# Mutating a nanobody against mycothiol acetyltransferase

The target is mycothiol acetyltransferase from Microbulbifer, and the sequence shown may be one domain of it.

Target sequence: MDDSVRLVDPAPEHLPILMSWITAKDQCEQWGGPLFRYPFTRESFREDCRWGELAGGALVGGDGELLAFGQYYLRRDRCHFGRLIVSPAHRGLRLGEELVRELARKGCEELGAEECSLFVLKDNAAAQALYDRLGFARADYPEPFDWLDQCEYLVAPAGALCGPAVSNTL

Starting nanobody: QLQLVESGGGLVQAGGSLRLSCTASGSIGDAGWFRQGPGKEREFVAVIKGSGGSTYYVDSVKGRFTISRDNAKNTLYLQMNSLKSEDTAVYYCAAEPSRRYDEIYWGKGTRVTVSS

Predicted complex (target, then binder):
Amino acid sequence: MDDSVRLVDPAPEHLPILMSWITAKDQCEQWGGPLFRYPFTRESFREDCRWGELAGGALVGGDGELLAFGQYYLRRDRCHFGRLIVSPAHRGLRLGEELVRELARKGCEELGAEECSLFVLKDNAAAQALYDRLGFARADYPEPFDWLDQCEYLVAPAGALCGPAVSNTL
Amino acid sequence: QLQLVESGGGLVQAGGSLRLSCTASGSIGDAGWFRQGPGKEREFVAVIKGSGGSTYYVDSVKGRFTISRDNAKNTLYLQMNSLKSEDTAVYYCAAEPSRRYDEIYWGKGTRVTVSS
Repeated sequence: MDDSVRLVDPAPEHLPILMSWITAKDQCEQWGGPLFRYPFTRESFREDCRWGELAGGALVGGDGELLAFGQYYLRRDRCHFGRLIVSPAHRGLRLGEELVRELARKGCEELGAEECSLFVLKDNAAAQALYDRLGFARADYPEPFDWLDQCEYLVAPAGALCGPAVSNTL
Repeated sequence: QLQLVESGGGLVQAGGSLRLSCTASGSIGDAGWFRQGPGKEREFVAVIKGSGGSTYYVDSVKGRFTISRDNAKNTLYLQMNSLKSEDTAVYYCAAEPSRRYDEIYWGKGTRVTVSS
């Protein structure tokens, strides 16, 4: 499965599939951020996720089915990840780890970044464990703010994410 | 680093009006207002998009509240008309800096109390 999985640029046919994965207001806020509208239409979803403007990646399988999605941009000189999501039908296949490694590979090269970063909810034990396995560690975010007291800022070296440790032979 | 400072909160009679301002330390992109009433979670009130200026409101404020912006002053506004006691809350602005995505900064809030 991992050897047949690849990261491609998001395509128009991916948009309605991604929209179908987000089915509740709190899920949408956690995924898209506080300014992301819910309920959404195709048009508001495209606008709020900056479809075609913000760099992203779609993880696809052998038949081209959408397995996972994420976006990245430069933040504090790091390749910062946002809007990471895995298909509900494919949980338990380590697709979250594969998504992050592939986004790091693409994003660090494009942005010239040596580190990656993200925010994760303090109470999201599964995501915390995944990011810990990938080499992310807690870092201080330089400004105080009350919204992120629910989150941790995590940073990883690009080398920890982009290495050949992806299990492509097993 | 974007800093946001809300102002314009205060005590107002039901049926009255109040205008909140949020002044940013730099250019803002997408921005919005949120509120947290006593014993409640913070909730969405209104958003204005940087591109195109589209606006959206929670149903309970539609027709009464208007979000707007003055880009020359890096300022976001919330005009609140026909105020009700349930509008009593601390109001927070949130905004992205221009040309930086999903980097949302928050103000410290301004208190609005609506009395009958």

The site consists mostly of loops, with E47 and D48 in a helix and Y73 and R75 on a strand. The target offers nonpolar surface at P34, L35 and L54, positive charges at R37, R50, R75, R76 and R83, and negative charges at E47, D48, E53, E143 and D146.

All structures and binding effects described here are computed, not measured. Each trial mutates the parent, the best design so far, and is compared with it. From here on, residues belong to the nanobody unless marked as the target's.

Trial 1. The mutations are G32→M and E103→D. G32 grazes target L35, while E103 lies against target R75 and forms a salt bridge with it. The result is a large predicted loss, with no reliable model of the complex. Methionine may crowd a space that suits glycine, or the shorter aspartate may reach the arginine poorly.

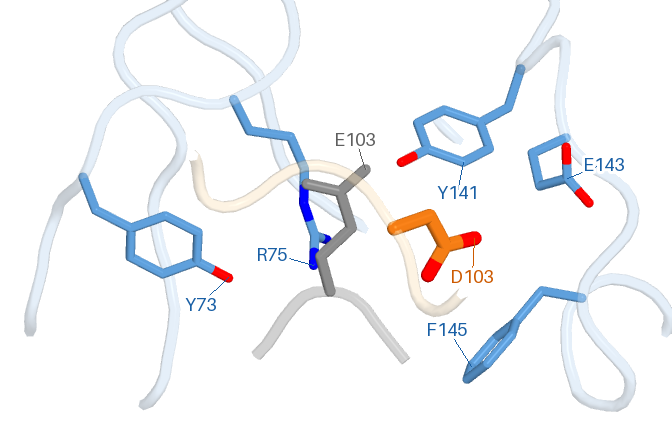
E103→D is shown near target Y73, R75 and E143, with the old side chain gray, the new one orange and target residues blue. In every panel, a dashed line is a polar contact in that particular model; the text follows the consensus of the predictions, so the two can differ.

Trial 2. V47→D replaces a valine resting on target R37, and E96→D shortens an acid paired with target R50. Predicted affinity is lower. D47 only brushes target L35 and R37, and D96 forms no salt bridge. Although K49 and R99 gain hydrogen bonds to the target backbone, Y101 and D102 lose contacts with target Y73. Lost packing and shorter reach are plausible causes, since keeping a charge does not guarantee keeping its salt bridge.

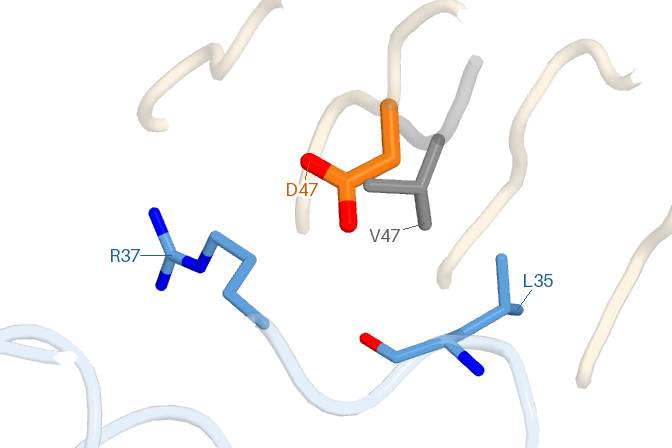
V47→D is shown with target L35 and R37.

Trial 3. K49→Y is paired with I104→M. K49 bridges to target D48 and leans on target E47, close to the like charge of target R37. I104 covers target P34 and L35. Predicted affinity falls sharply, and the nanobody cannot be placed with confidence. Tyrosine cannot replace the lysine's salt bridge, though the flexible methionine may also contribute.

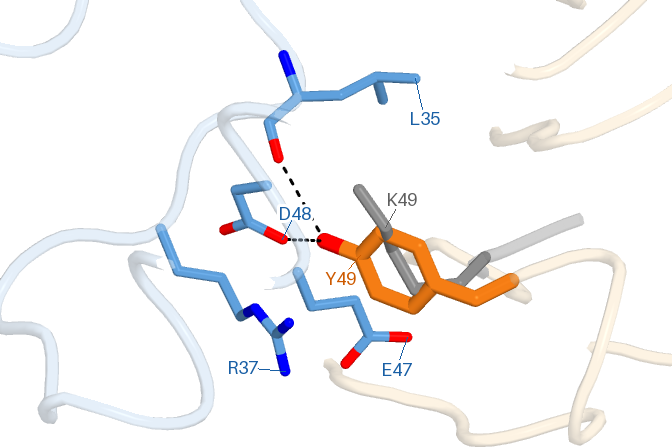
K49→Y is shown among target L35, R37, E47 and D48.

Trial 4. E96→Y and D102→R replace two acids. E96 pairs with target R50, while D102 pairs with target R83, rests on target Y73 and makes a backbone hydrogen bond with target R75. A large predicted loss follows, leaving the binding geometry uncertain. Removing both acids and adding a positive charge near target arginines probably spoils the charge match.

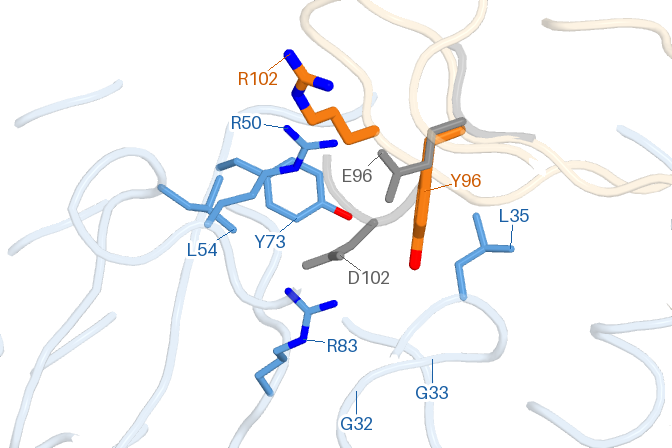
D102→R and E96→Y are overlaid on the parent's pose, near target R50, Y73 and R83.

Trial 5. K49→E reverses the charge facing target D48, and S54→R enlarges a residue that just reaches target E47. Predicted affinity is much lower, and no dependable pose emerges. Glutamate is likely repelled by the target's two acids, and the new arginine apparently cannot stand in for the lysine.

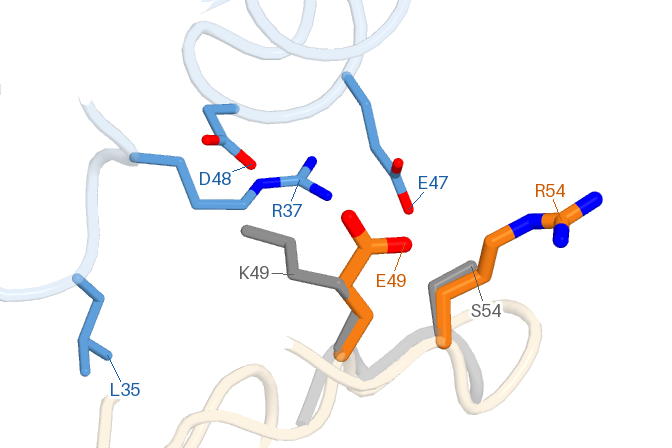
K49→E and S54→R are overlaid on the parent's pose, near target R37, E47 and D48.

Trial 6. D30→L and K49→H change the salt-bridge partners of target R50 and D48, respectively. The predicted loss is large, and the model is too uncertain to show new contacts. Leucine is uncharged and histidine mostly neutral, so both ion pairs are presumably gone.

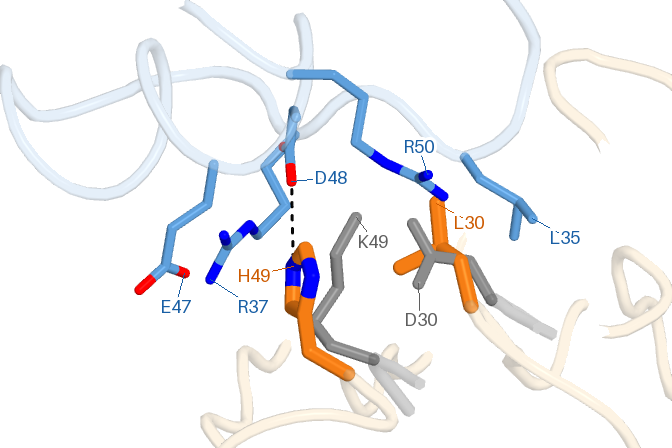
K49→H and D30→L are shown with target E47, D48 and R50.

Trial 7. E96→L and D102→F put hydrophobic side chains in place of the acids that meet target R50 and R83. Predicted affinity drops steeply, without a settled pose. Unlike trial 4, this pair adds no positive charge, so repulsion alone cannot explain both results. Loss of the acids is a likely shared cause.

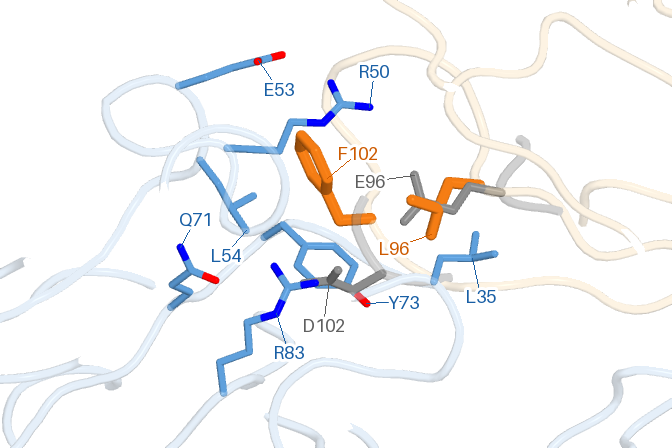
D102→F and E96→L are shown with target R50, Y73 and R83.

Trial 8. K49→N neutralizes the partner of target D48, and D102→K reverses the charge facing target R83. This gives a large predicted loss and no trustworthy complex. Asparagine is short as well as neutral, and the new lysine probably meets repulsion where aspartate is attracted.

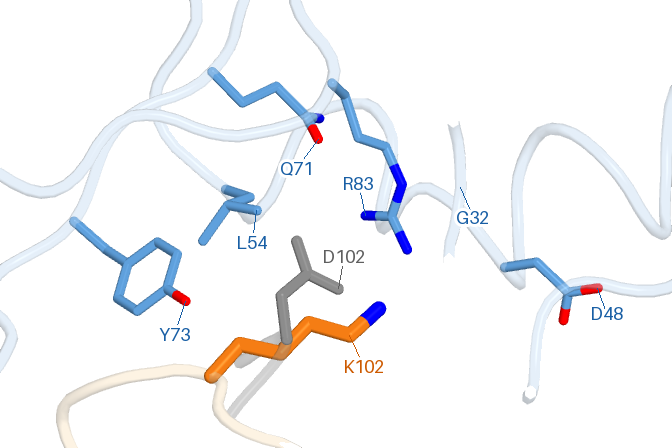
D102→K is overlaid on the parent's pose, near target Q71, Y73 and R83.

Trial 9. A94→Y enlarges a residue in slight contact with target L35, while D102→K again replaces the partner of target R83. Predicted affinity is far lower, and the pose is unresolved. The charge reversal is a likely cause, but a bulky tyrosine could also disturb the nanobody's own packing.

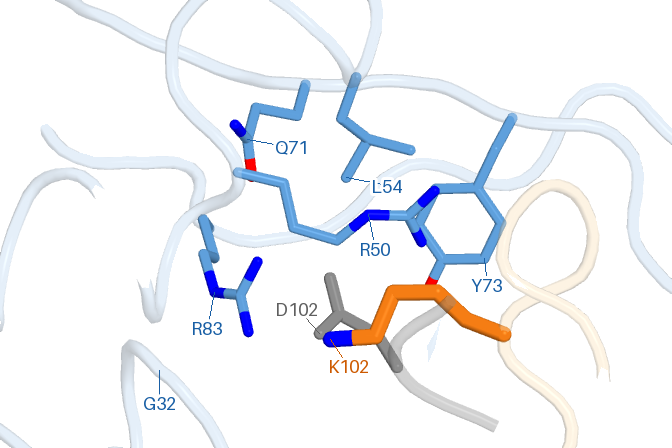
D102→K is shown with target R50, Y73 and R83.

Trial 10. The mutations are G29→N and S51→G. G29 has no lasting target contact, and S51 only grazes target E47. The result is a predicted gain, and this variant becomes the parent. N29 lightly touches target R50, G51 makes no stable contact, and D102 no longer rests on target Y73. These contacts do not explain the gain, which may reflect altered loop flexibility.

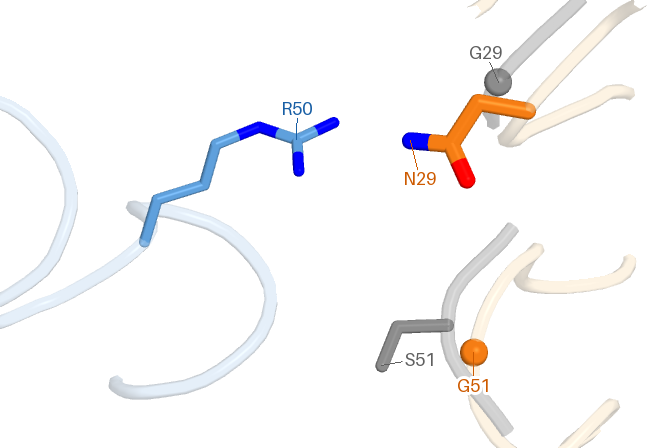
G29→N and S51→G are shown with target R50.

Trial 11. G52→S and P97→D change two residues with no consistent target contact. Predicted affinity is higher, and both mutations join the parent. S52 makes backbone and side-chain hydrogen bonds with target E47, D97 finds no steady partner, and Y101 loses its backbone hydrogen bond with target Y73. A small hydroxyl suits a neighboring carboxylate and may account for the gain, although replacing proline could matter too.

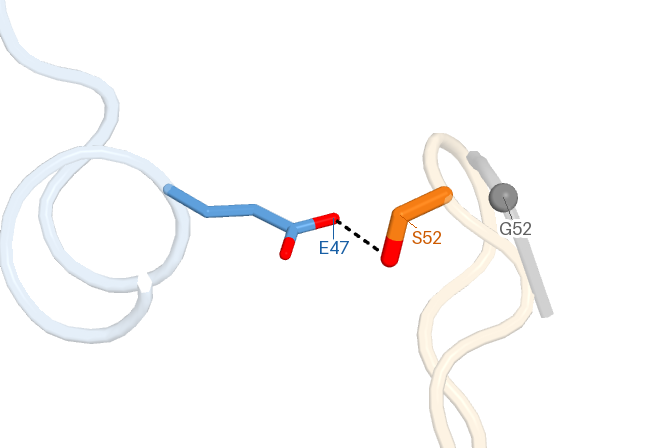
G52→S is shown beside target E47.

Trial 12. K49→H is combined with Y101→W. In the current parent, K49 bridges to target D48, lies along target R37 and E47, and hydrogen-bonds to the backbone of target L35. Y101 sits against target R50, L54 and Y73. The outcome is a predicted loss. W101 keeps the same neighbors. H49 still touches target E47 and bonds to target R50, but lacks the lysine's salt bridge and backbone bond, and S52 loses its backbone bond too. These changes suggest that histidine is the costlier mutation.

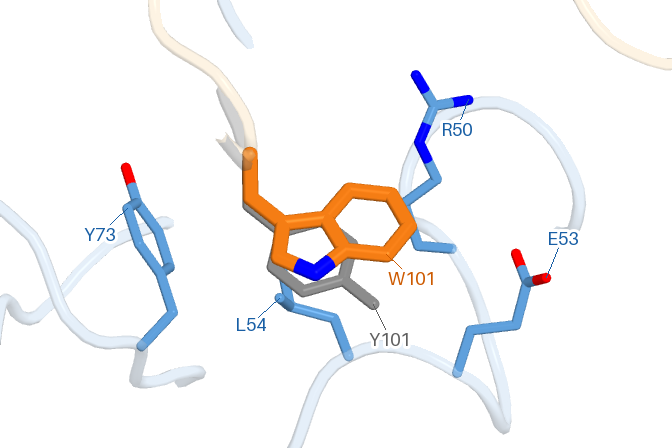
Y101→W is shown with target R50, E53, L54 and Y73.

Trial 13. G32→N adds a side chain where glycine skims target L35, and S52→H replaces the serine bonded to target E47. Predicted affinity is much lower, with no reliable placement of the nanobody. Together with trial 1, this hints at little room at position 32, though histidine may also disrupt the serine's hydrogen bonds.

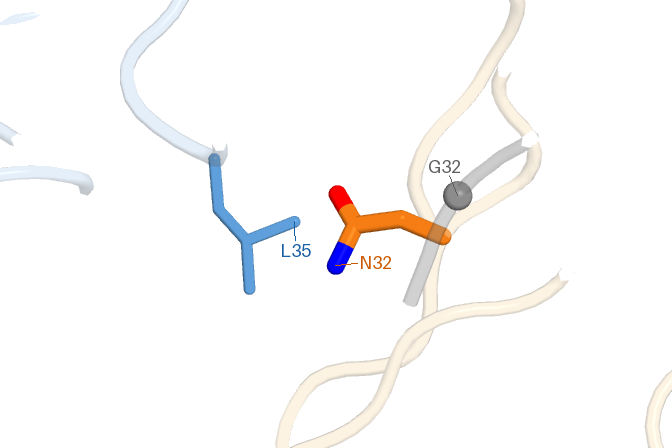
G32→N is shown beside target L35.

Trial 14. G51→D changes a glycine now in faint contact with target E47, and I104→L reshapes the side chain on target P34 and L35. The pair brings a predicted loss. L104 keeps both contacts, while D51 gains a salt bridge with target R50 but sits near the like charge of target E53. That repulsion, reduced backbone freedom or a poorer leucine fit may outweigh the new bridge.

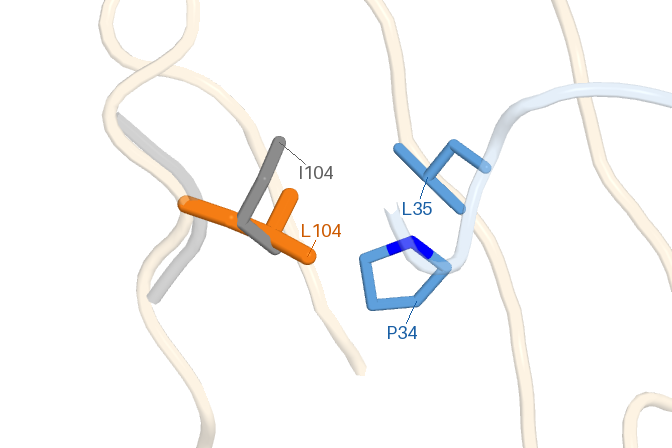
I104→L is shown with target P34 and L35.

Trial 15. D30→E lengthens an acid that now only brushes target L35 and R50, and V47→F enlarges the valine lying on target L35 and R37. There is a large predicted loss, and new contacts cannot be assigned. Both mutations add size without changing charge, so crowding is a reasonable guess.

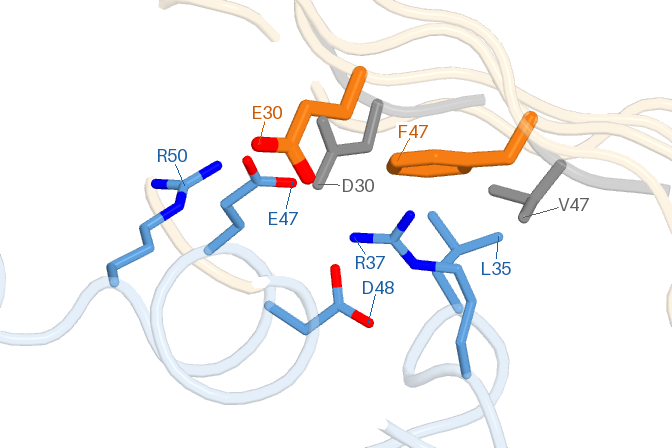
V47→F and D30→E are shown with target L35, R37, D48 and R50.

Trial 16. S52→N alters the residue doubly bonded to target E47, and D102→E extends the acid paired with target R83. Predicted affinity goes down. E102 keeps its bridge, adds another with target R50 and touches target Y73. N52 retains a hydrogen bond with target E47 but not the backbone one, and K49 and Y56 lose their bonds to the backbone of target L35 and Y38. The lost hydrogen bonds may be worth more than the added contacts.

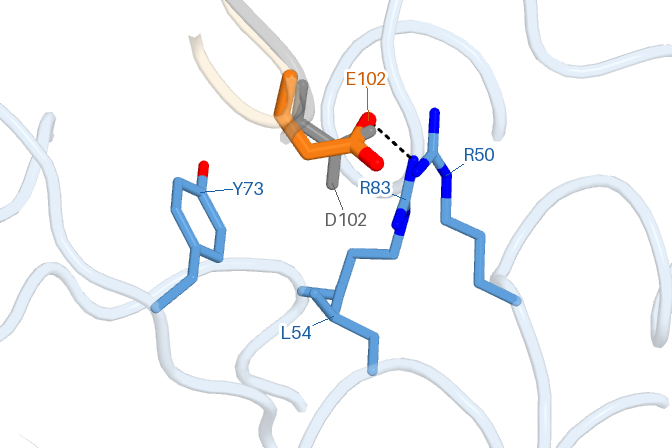
D102→E is shown with target R50, L54, Y73 and R83.

Trial 17. R100→Y replaces an arginine that bridges to target E143 near the like charge of target R76. Y101→F removes the hydroxyl from the ring against target R50, L54 and Y73. Predicted affinity is essentially unchanged, and the parent stays. F101 keeps the same packing, Y100 just touches target R76, and D102 regains a backbone hydrogen bond with target R75. Losing an attraction and a repulsion together may roughly cancel, and the hydroxyl at position 101 appears dispensable.

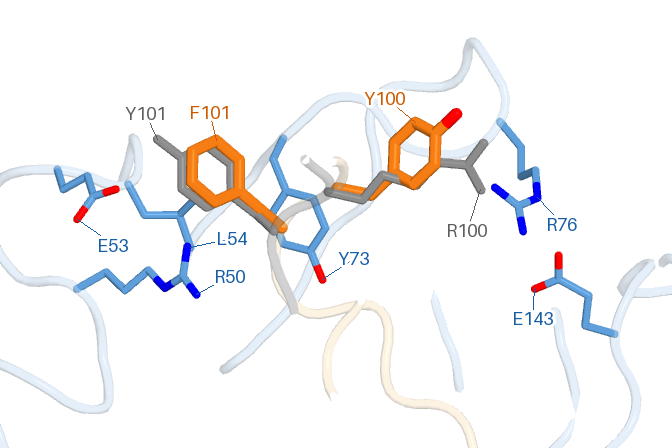
Y101→F and R100→Y are shown with target R50, L54, Y73, R76 and E143.

The best design is the one from trial 11, carrying G29→N, S51→G, G52→S and P97→D. It shows a large predicted gain over the start, and its interface is modelled with confidence.

Final nanobody: QLQLVESGGGLVQAGGSLRLSCTASGSINDAGWFRQGPGKEREFVAVIKGGSGSTYYVDSVKGRFTISRDNAKNTLYLQMNSLKSEDTAVYYCAAEDSRRYDEIYWGKGTRVTVSS

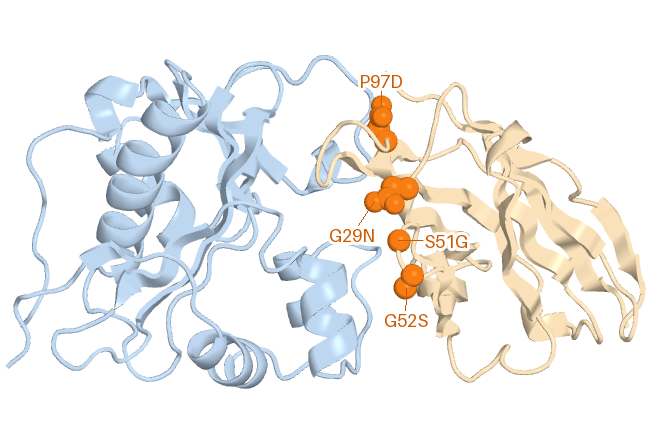
The whole final complex is shown with the target pale blue, the nanobody pale orange and side chains that differ from the start as orange spheres.

Against this target, the predictions favor precisely placed charges: lysine at position 49 for target D48, glutamate at 96 for target R50, aspartate at 102 for target R83, and glutamate at 103 for target R75 and R76. Nonpolar contact comes from F34, V47, I104 and W106 around target P34 and L35, and from an aromatic ring at 101 against target R50, L54 and Y73. The favored loop near target E47 has glycine at 51 and a hydrogen-bonding serine at 52.

The predictions argue against removing or reversing the charges at 49, 96 and 102, shortening the glutamates, enlarging G32, or making V47 acidic or bulky. Even an added salt bridge can accompany a predicted loss when it comes with repulsion or fewer backbone hydrogen bonds. Because every trial changes two residues, each of these single-position preferences remains an inference.